# Swapping side chains in a minibinder against an SCP-2 family protein

The target is an SCP-2 sterol transfer family protein from Gammaproteobacteria.

Target sequence: MNGIEECRFAGNGSRQESAPLLEIFSEAWMLEYARLWNAEEAMVRELTRQRFNAVVGYGFPDAPAPKSMLVVVRGVVENAGRYDGRELDWDLRAAPMDWVKWLDQGFDLSNLLIAVGSDRLQVRKGDHRRILRKPPLVAALLRAFALMRDAQRACAGRESMVKFRRRD

Starting binder: MSEEDKDPELFKEFIREVEKVVGPFVDRNVKKNKKKGKKVSKKQREAYEKILNYFKEGKYDEELLNELSKIADPEDYKAVKKFLGFD

A model of the two together, with the target as the first chain:
Amino acid sequence: MNGIEECRFAGNGSRQESAPLLEIFSEAWMLEYARLWNAEEAMVRELTRQRFNAVVGYGFPDAPAPKSMLVVVRGVVENAGRYDGRELDWDLRAAPMDWVKWLDQGFDLSNLLIAVGSDRLQVRKGDHRRILRKPPLVAALLRAFALMRDAQRACAGRESMVKFRRRD
Amino acid sequence: MSEEDKDPELFKEFIREVEKVVGPFVDRNVKKNKKKGKKVSKKQREAYEKILNYFKEGKYDEELLNELSKIADPEDYKAVKKFLGFD
Repeated sequence: MNGIEECRFAGNGSRQESAPLLEIFSEAWMLEYARLWNAEEAMVRELTRQRFNAVVGYGFPDAPAPKSMLVVVRGVVENAGRYDGRELDWDLRAAPMDWVKWLDQGFDLSNLLIAVGSDRLQVRKGDHRRILRKPPLVAALLRAFALMRDAQRACAGRESMVKFRRRD
Repeated sequence: MSEEDKDPELFKEFIREVEKVVGPFVDRNVKKNKKKGKKVSKKQREAYEKILNYFKEGKYDEELLNELSKIADPEDYKAVKKFLGFD
């Protein structure tokens, strides 16, 4: 392998940092996130046991609507993509810089507590306090947040894999 | 709250997450005390243990806030208090 074509004209993640930002919550990003979610067996098993059903919107504070949505039925993602206007159970908004920072550095329970309490992660719809009373559900949903990092990396990795023809 | 009511694997992960919440508060105070030549106080260690147990039990009341106030930075305390619905 004579190197990644993206490194020579577009490169890896750092040389494409704005591209990953521009792709967060894109349709491709949401499809990969759904795949990763459904592959996370212990998380899905717990969400299924809890009969977790939700239409979750993800977006930014300055937009009138979320950019994307995830439809979860009994813990399994059954639909993912652009927000289509349907009624949401959860509406999650944060500045693009905050989403990127959390995905890069990790998002644990302490980050969640601080982010929501300081209004950096806005829960515009949804009752996060009700979820807190069920510790294993909290752990499952935090793992779901952690999978966003993997989705982001998989989307960046896919661009790198598109690179290559023979290098001349 | 009984341990029998939880998925054992996810309960272990929740405990690790709670330790990540409480541990940084203690670690920050330990680092501050080491720079001043002091050790973490018995009261701070006791507050840590109580907070950990409250999270493990899913018990989020004024007692949790009281213990958190003993070890958390004021800004962190304010954010957690608001998150829990006490503001």

All structures and effects on binding described here are computed predictions, not measurements.

## Design 1

Problem: F14, in the binder's first helix, rests against target P135, V138 and A139. What does F14E do?

Solution: Affinity is expected to stay about the same, and the swap is not kept. The glutamate meets target P136 and A139, near the like charge of E46. The binder shifts, losing its salt bridges to target R45 and R143 while its F25 gains contact with target S110. This rearrangement may cushion the loss of the ring.

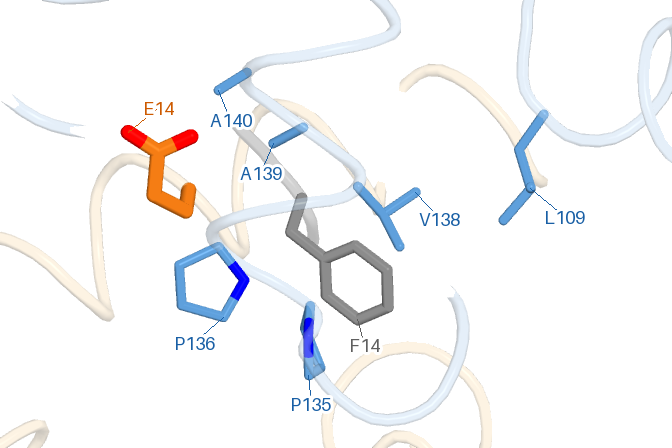
F14E, with the old side chain gray, the new one orange and target residues, including P135, P136, V138 and A139, blue. These views use one predicted model apiece and draw its polar contacts as dashes; the text goes by what most predictions agree on, which may be fewer bonds.

## Design 2

Problem: Binder L10, in helix 1, lies against target E46, A140 and R143. How does L10A fare?

Solution: Predicted stability is essentially unchanged, so leucine stays. Alanine only grazes target E46 and R49. The binder again shifts and gives up the salt bridges to target R45 and R143, perhaps compensated by binder F25 reaching target I114.

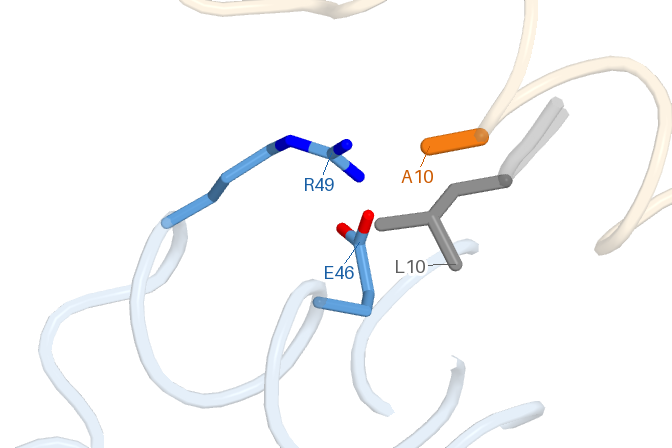
L10A near target E46 and R49, with the old binder laid onto the new pose.

## Design 3

Problem: Binder E13, in helix 1, forms a salt bridge with target R143. What follows from E13G?

Solution: Little change in affinity is expected, and the swap is set aside. Glycine makes no lasting target contact, and binder F83 loses its backbone hydrogen bond to target R129. The salt bridge seems dispensable, as solvent-exposed ion pairs often are.

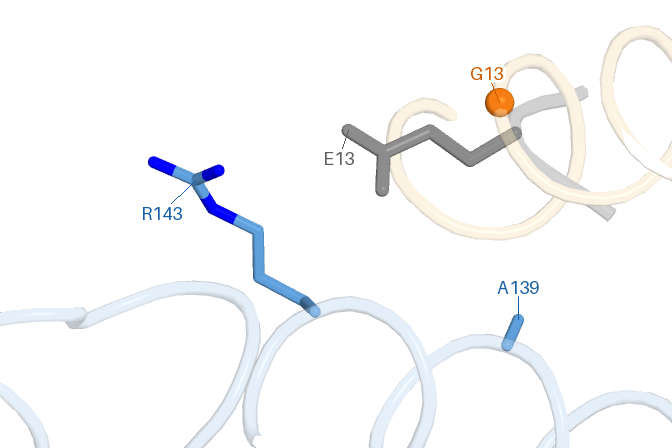
E13G beside target A139 and R143.

## Design 4

Problem: Binder V21, in helix 1, nestles against target L109, S110 and L113. What is the effect of V21I?

Solution: The complex is predicted to be about as stable as before, and valine stays. Isoleucine touches the same residues, so its extra carbon apparently adds little.

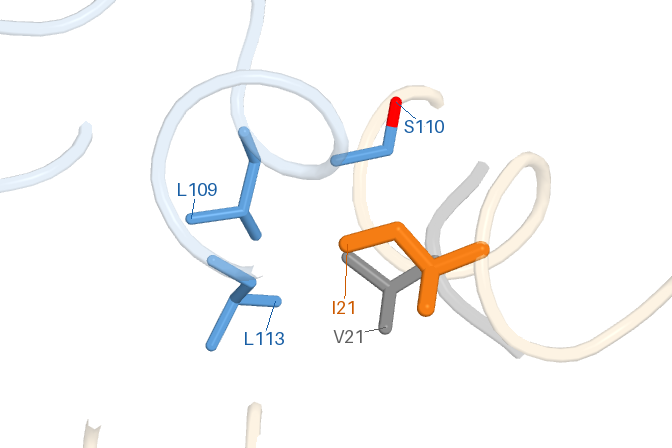
V21I with target L109, S110 and L113.

## Design 5

Problem: Binder V18, in helix 1, just brushes target L109. What happens with V18M?

Solution: The swap is predicted to destabilize the complex and is dropped. The binder cannot be placed reliably, leaving its new contacts unknown. A longer side chain may crowd the binder's own core or the adjoining interface.

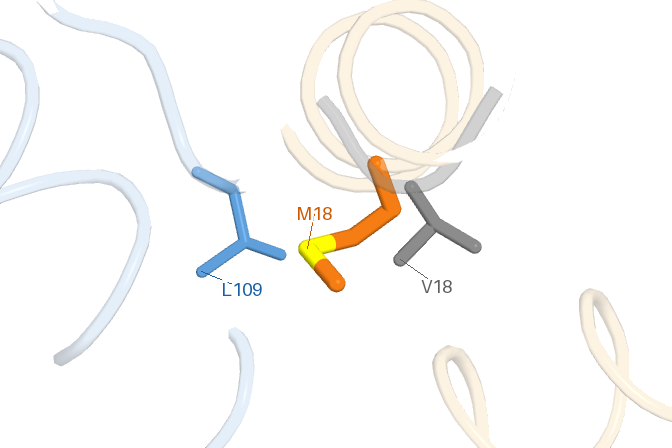
V18M near target L109, with the variant laid onto the earlier design's pose.

## Design 6

Problem: Binder E17, in helix 1, contacts target D108, L109 and L142 and hydrogen-bonds to the L109 backbone. What does E17L do?

Solution: It is expected to reduce affinity and is not kept. No dependable binding arrangement emerges. Leucine's side chain cannot hydrogen-bond, so it may leave the target backbone without a polar partner.

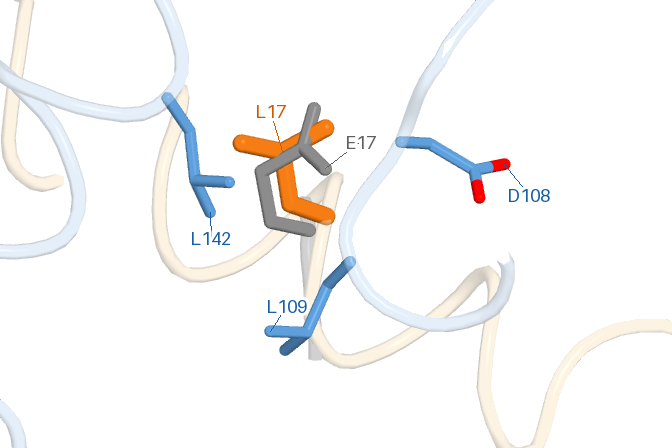
E17L with target D108, L109 and L142.

## Design 7

Problem: Binder L84, in helix 4, lightly touches target R129 and L132. How does L84Y fare?

Solution: Tyrosine is predicted to destabilize the complex, so leucine remains. The binder's placement becomes uncertain, possibly because a rigid ring tipped with a hydroxyl fits poorly here.

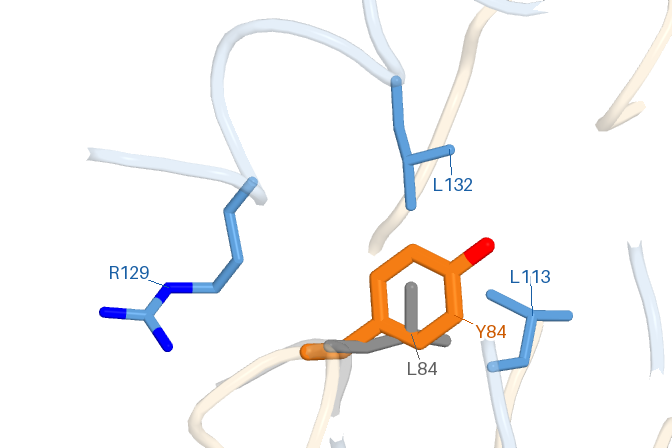
L84Y with target L113, R129 and L132.

## Design 8

Problem: Binder L10 contacts target E46, A140 and R143. The binder's loop residue G58 grazes target L132 and P135, and its helix 4 residue A79 meets target I114 and G117. What comes of L10V+G58E+A79Y?

Solution: The set is expected to reduce affinity and is discarded. There is no trustworthy model of the complex. Added bulk at binder position 79 or lost flexibility at 58 could matter, but the swaps cannot be judged separately here.

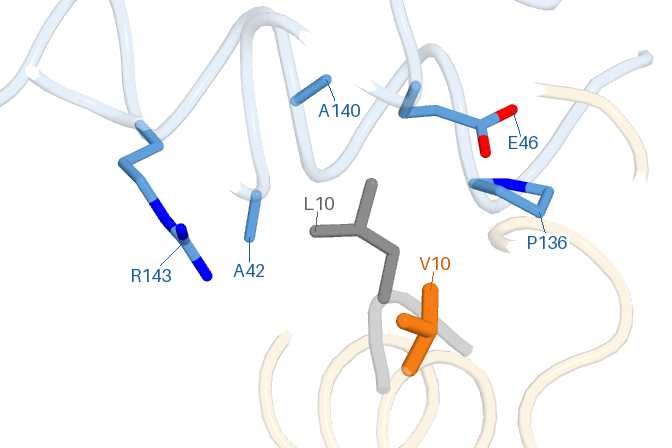
L10V near target E46, A140 and R143, with the variant laid onto the earlier design's pose.

## Design 9

Problem: Y60, in a binder loop, leans on target L132 and hydrogen-bonds to its backbone. What does Y60S do?

Solution: It is predicted to destabilize the complex, and the starting binder remains the best design so far. The variant finds no convincing placement. Serine is probably too short to cover the target leucine as the ring does.

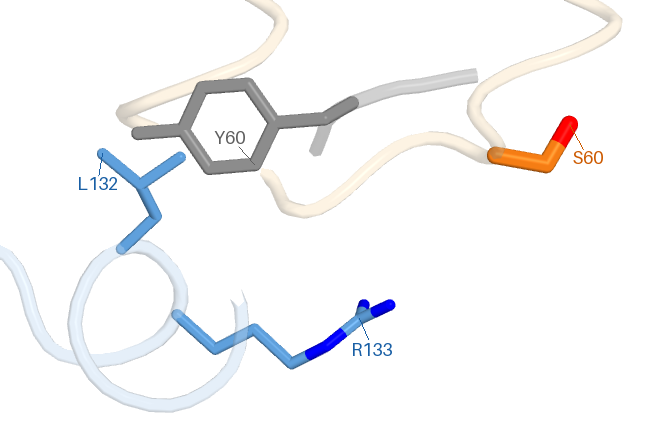
Y60S near target L132 and R133, with the variant laid onto the earlier design's pose.

## Design 10

Problem: Binder P24, in helix 1, has no persistent contact with the target. What is the effect of P24G?

Solution: The swap is predicted to stabilize the complex greatly, making this the best design so far. The contacts do not explain why: glycine also stays clear of the target, while the binder loses Y60's hydrogen bond to target L132, F83's to target R129, and A79's contact with target I114. Removing proline may relieve strain in the helix.

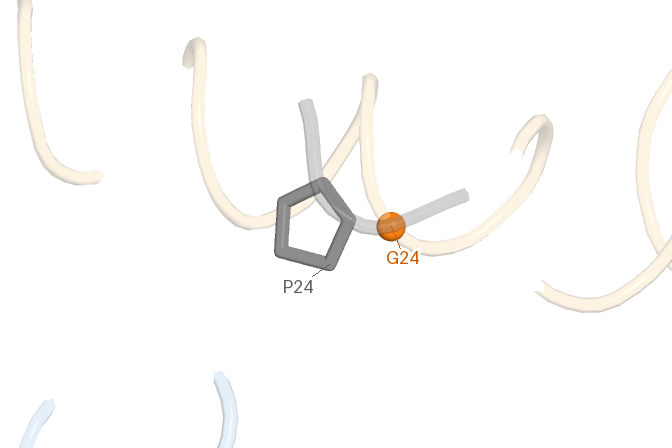
P24G, with no target residue close enough to be drawn.

## Design 11

Problem: With P24G in place, binder F14 still sits against target P135, V138 and A139. How does F14Y compare?

Solution: Expected affinity holds roughly level, and phenylalanine stays. Tyrosine covers the same nonpolar patch, where its hydroxyl seems to add nothing useful.

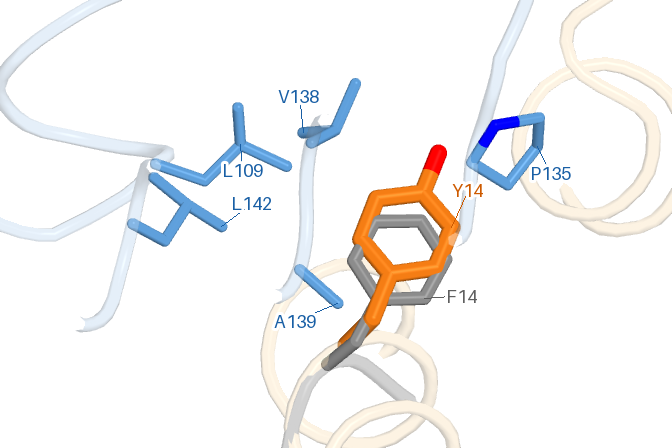
F14Y with target P135, V138 and A139.

## Design 12

Problem: Binder E17 touches target L109 and L142 and hydrogen-bonds to the L109 backbone, with target D108 nearby. What follows from E17Q?

Solution: It is expected to enhance affinity and joins P24G in the best design so far. Glutamine keeps the hydrogen bond and lies against target D108 and L109, although binder E13 loses its salt bridge to target R143. Unlike leucine, the amide probably eases repulsion from the target aspartate while still satisfying the backbone.

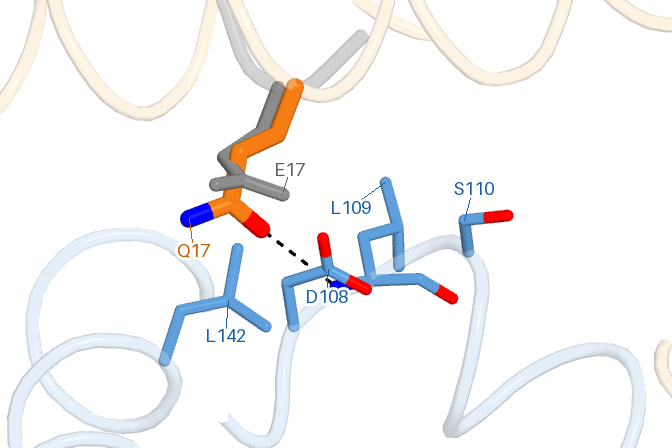
E17Q with target D108, L109, S110 and L142.

## Design 13

Problem: Binder L10 contacts target E46, A139, A140 and R143. Binder V21 meets target L109 and S110, and binder G58 skims target L132, R133 and P135. What does L10Y+V21A+G58K do?

Solution: The combination is predicted to destabilize the complex severely and is dropped. No reliable bound structure results. Tyrosine might be too bulky, or lysine might repel target R133, but no single swap can be blamed.

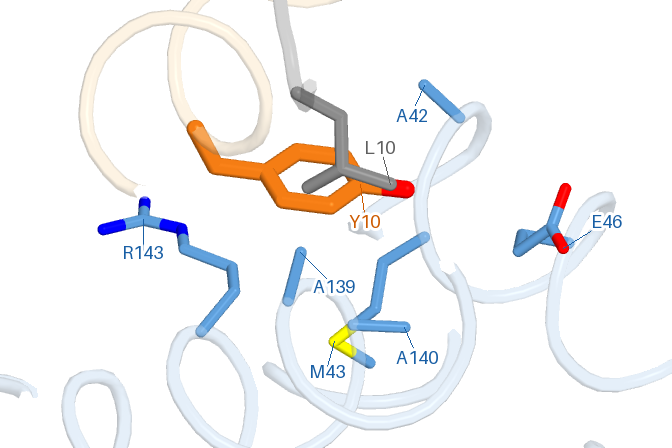
L10Y with target A42, E46, A139, A140 and R143.

## Design 14

Problem: Binder L10 spans target E46, A139, A140 and R143. What happens with L10V alone?

Solution: This swap is expected to reduce affinity, so leucine stays. Valine retains only target A139, though binder K82 gains a salt bridge to target D119. Lost packing is an incomplete explanation, since alanine is tolerated in the starting binder. Valine's branching may suit the helix poorly, or the position may matter more in this background.

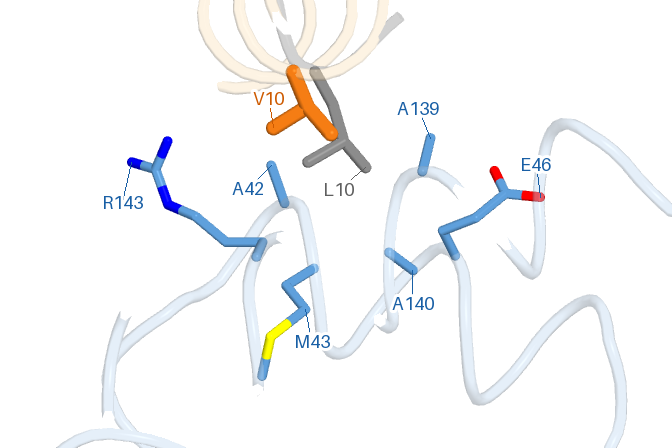
L10V with target A42, E46, A139, A140 and R143.

## Design 15

Problem: Binder Q17 contacts target D108 and L109, hydrogen-bonding to the latter's backbone. Binder E19, in helix 1, has no regular target partner, and binder L84 brushes target R129 and L132. How does Q17N+E19K+L84F fare?

Solution: Together they are predicted to destabilize the complex, and none is kept. Asparagine preserves the hydrogen bond and touches target L142, lysine finds no partner, and phenylalanine settles against target L132. Binder Y60 also regains its hydrogen bond. These contacts neither explain the decline nor single out a swap.

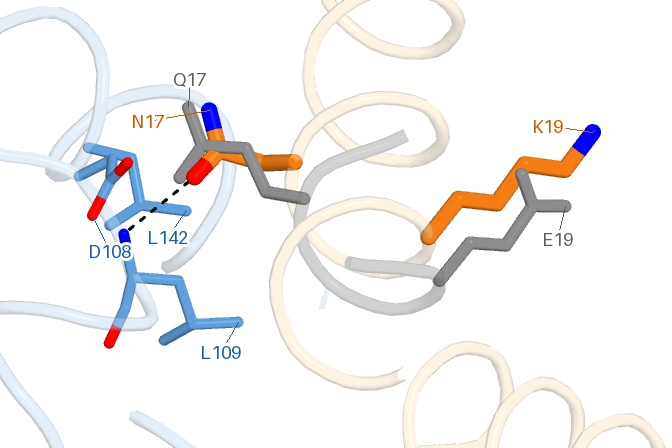
Q17N+E19K with target D108, L109 and L142.

## Design 16

Problem: K6, in a binder loop, grazes target E46 and R49. Binder Q17 meets target D108 and hydrogen-bonds to target L109, while binder V21 touches target L109 and S110. What comes of K6Y+Q17E+V21A?

Solution: The set is expected to enhance affinity and is carried forward whole. Tyrosine lies across target P135, P136 and A139, alanine keeps valine's partners, and the restored glutamate only skims target D108, L109 and L142. Binder E13 regains its salt bridge to target R143, binder K20 loses its own to target D108, and binder V80 leaves target L113. Aromatic rings pair well with prolines, a plausible source of the gain, but K6Y is not tested alone.

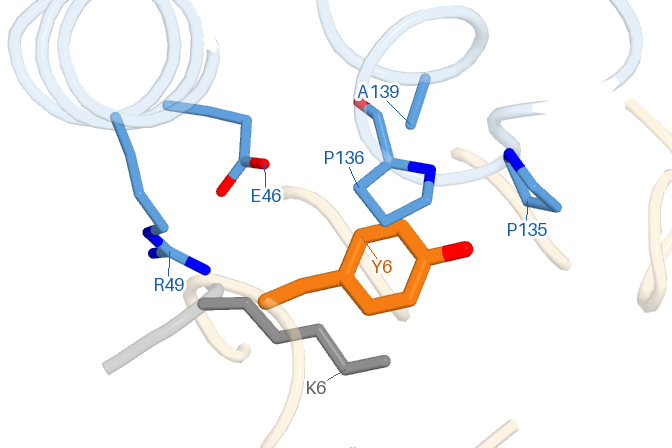
K6Y with target E46, R49, P135, P136 and A139.

## The final binder

Design 16 is the best overall. It differs from the start by K6Y+V21A+P24G and is predicted to form a far more stable complex, with a confidently modelled interface.

Final sequence: MSEEDYDPELFKEFIREVEKAVGGFVDRNVKKNKKKGKKVSKKQREAYEKILNYFKEGKYDEELLNELSKIADPEDYKAVKKFLGFD

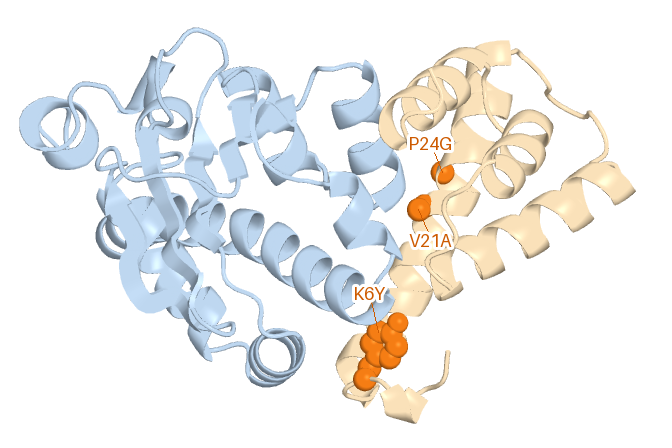
The whole final complex, with the target pale blue, the binder pale orange and side chains that differ from the start as orange spheres.

## What this target wants

The predictions favor nonpolar cover for the target's helical surfaces. Binder Y6 and F14 cover the target's P135 to A139 stretch, and binder A21, F25, F55 and A79 its L109 to G117 stretch. Binder Y60 and F83 both meet target L132, while the backbone of binder helix 4 hydrogen-bonds to target H128 and R129.

On the binder, they favor glycine over proline at 24, leucine over valine at 10, and tyrosine over serine at 60. Position 17 appears to need a polar group: glutamine leads as a single swap, though the final combination carries glutamate. Positions 13, 14 and 21 show some tolerance. The predictions argue against E17L, V18M and L84Y, and give reason for caution with charge at 58 or bulk at 10 and 79, which are tried only in combination.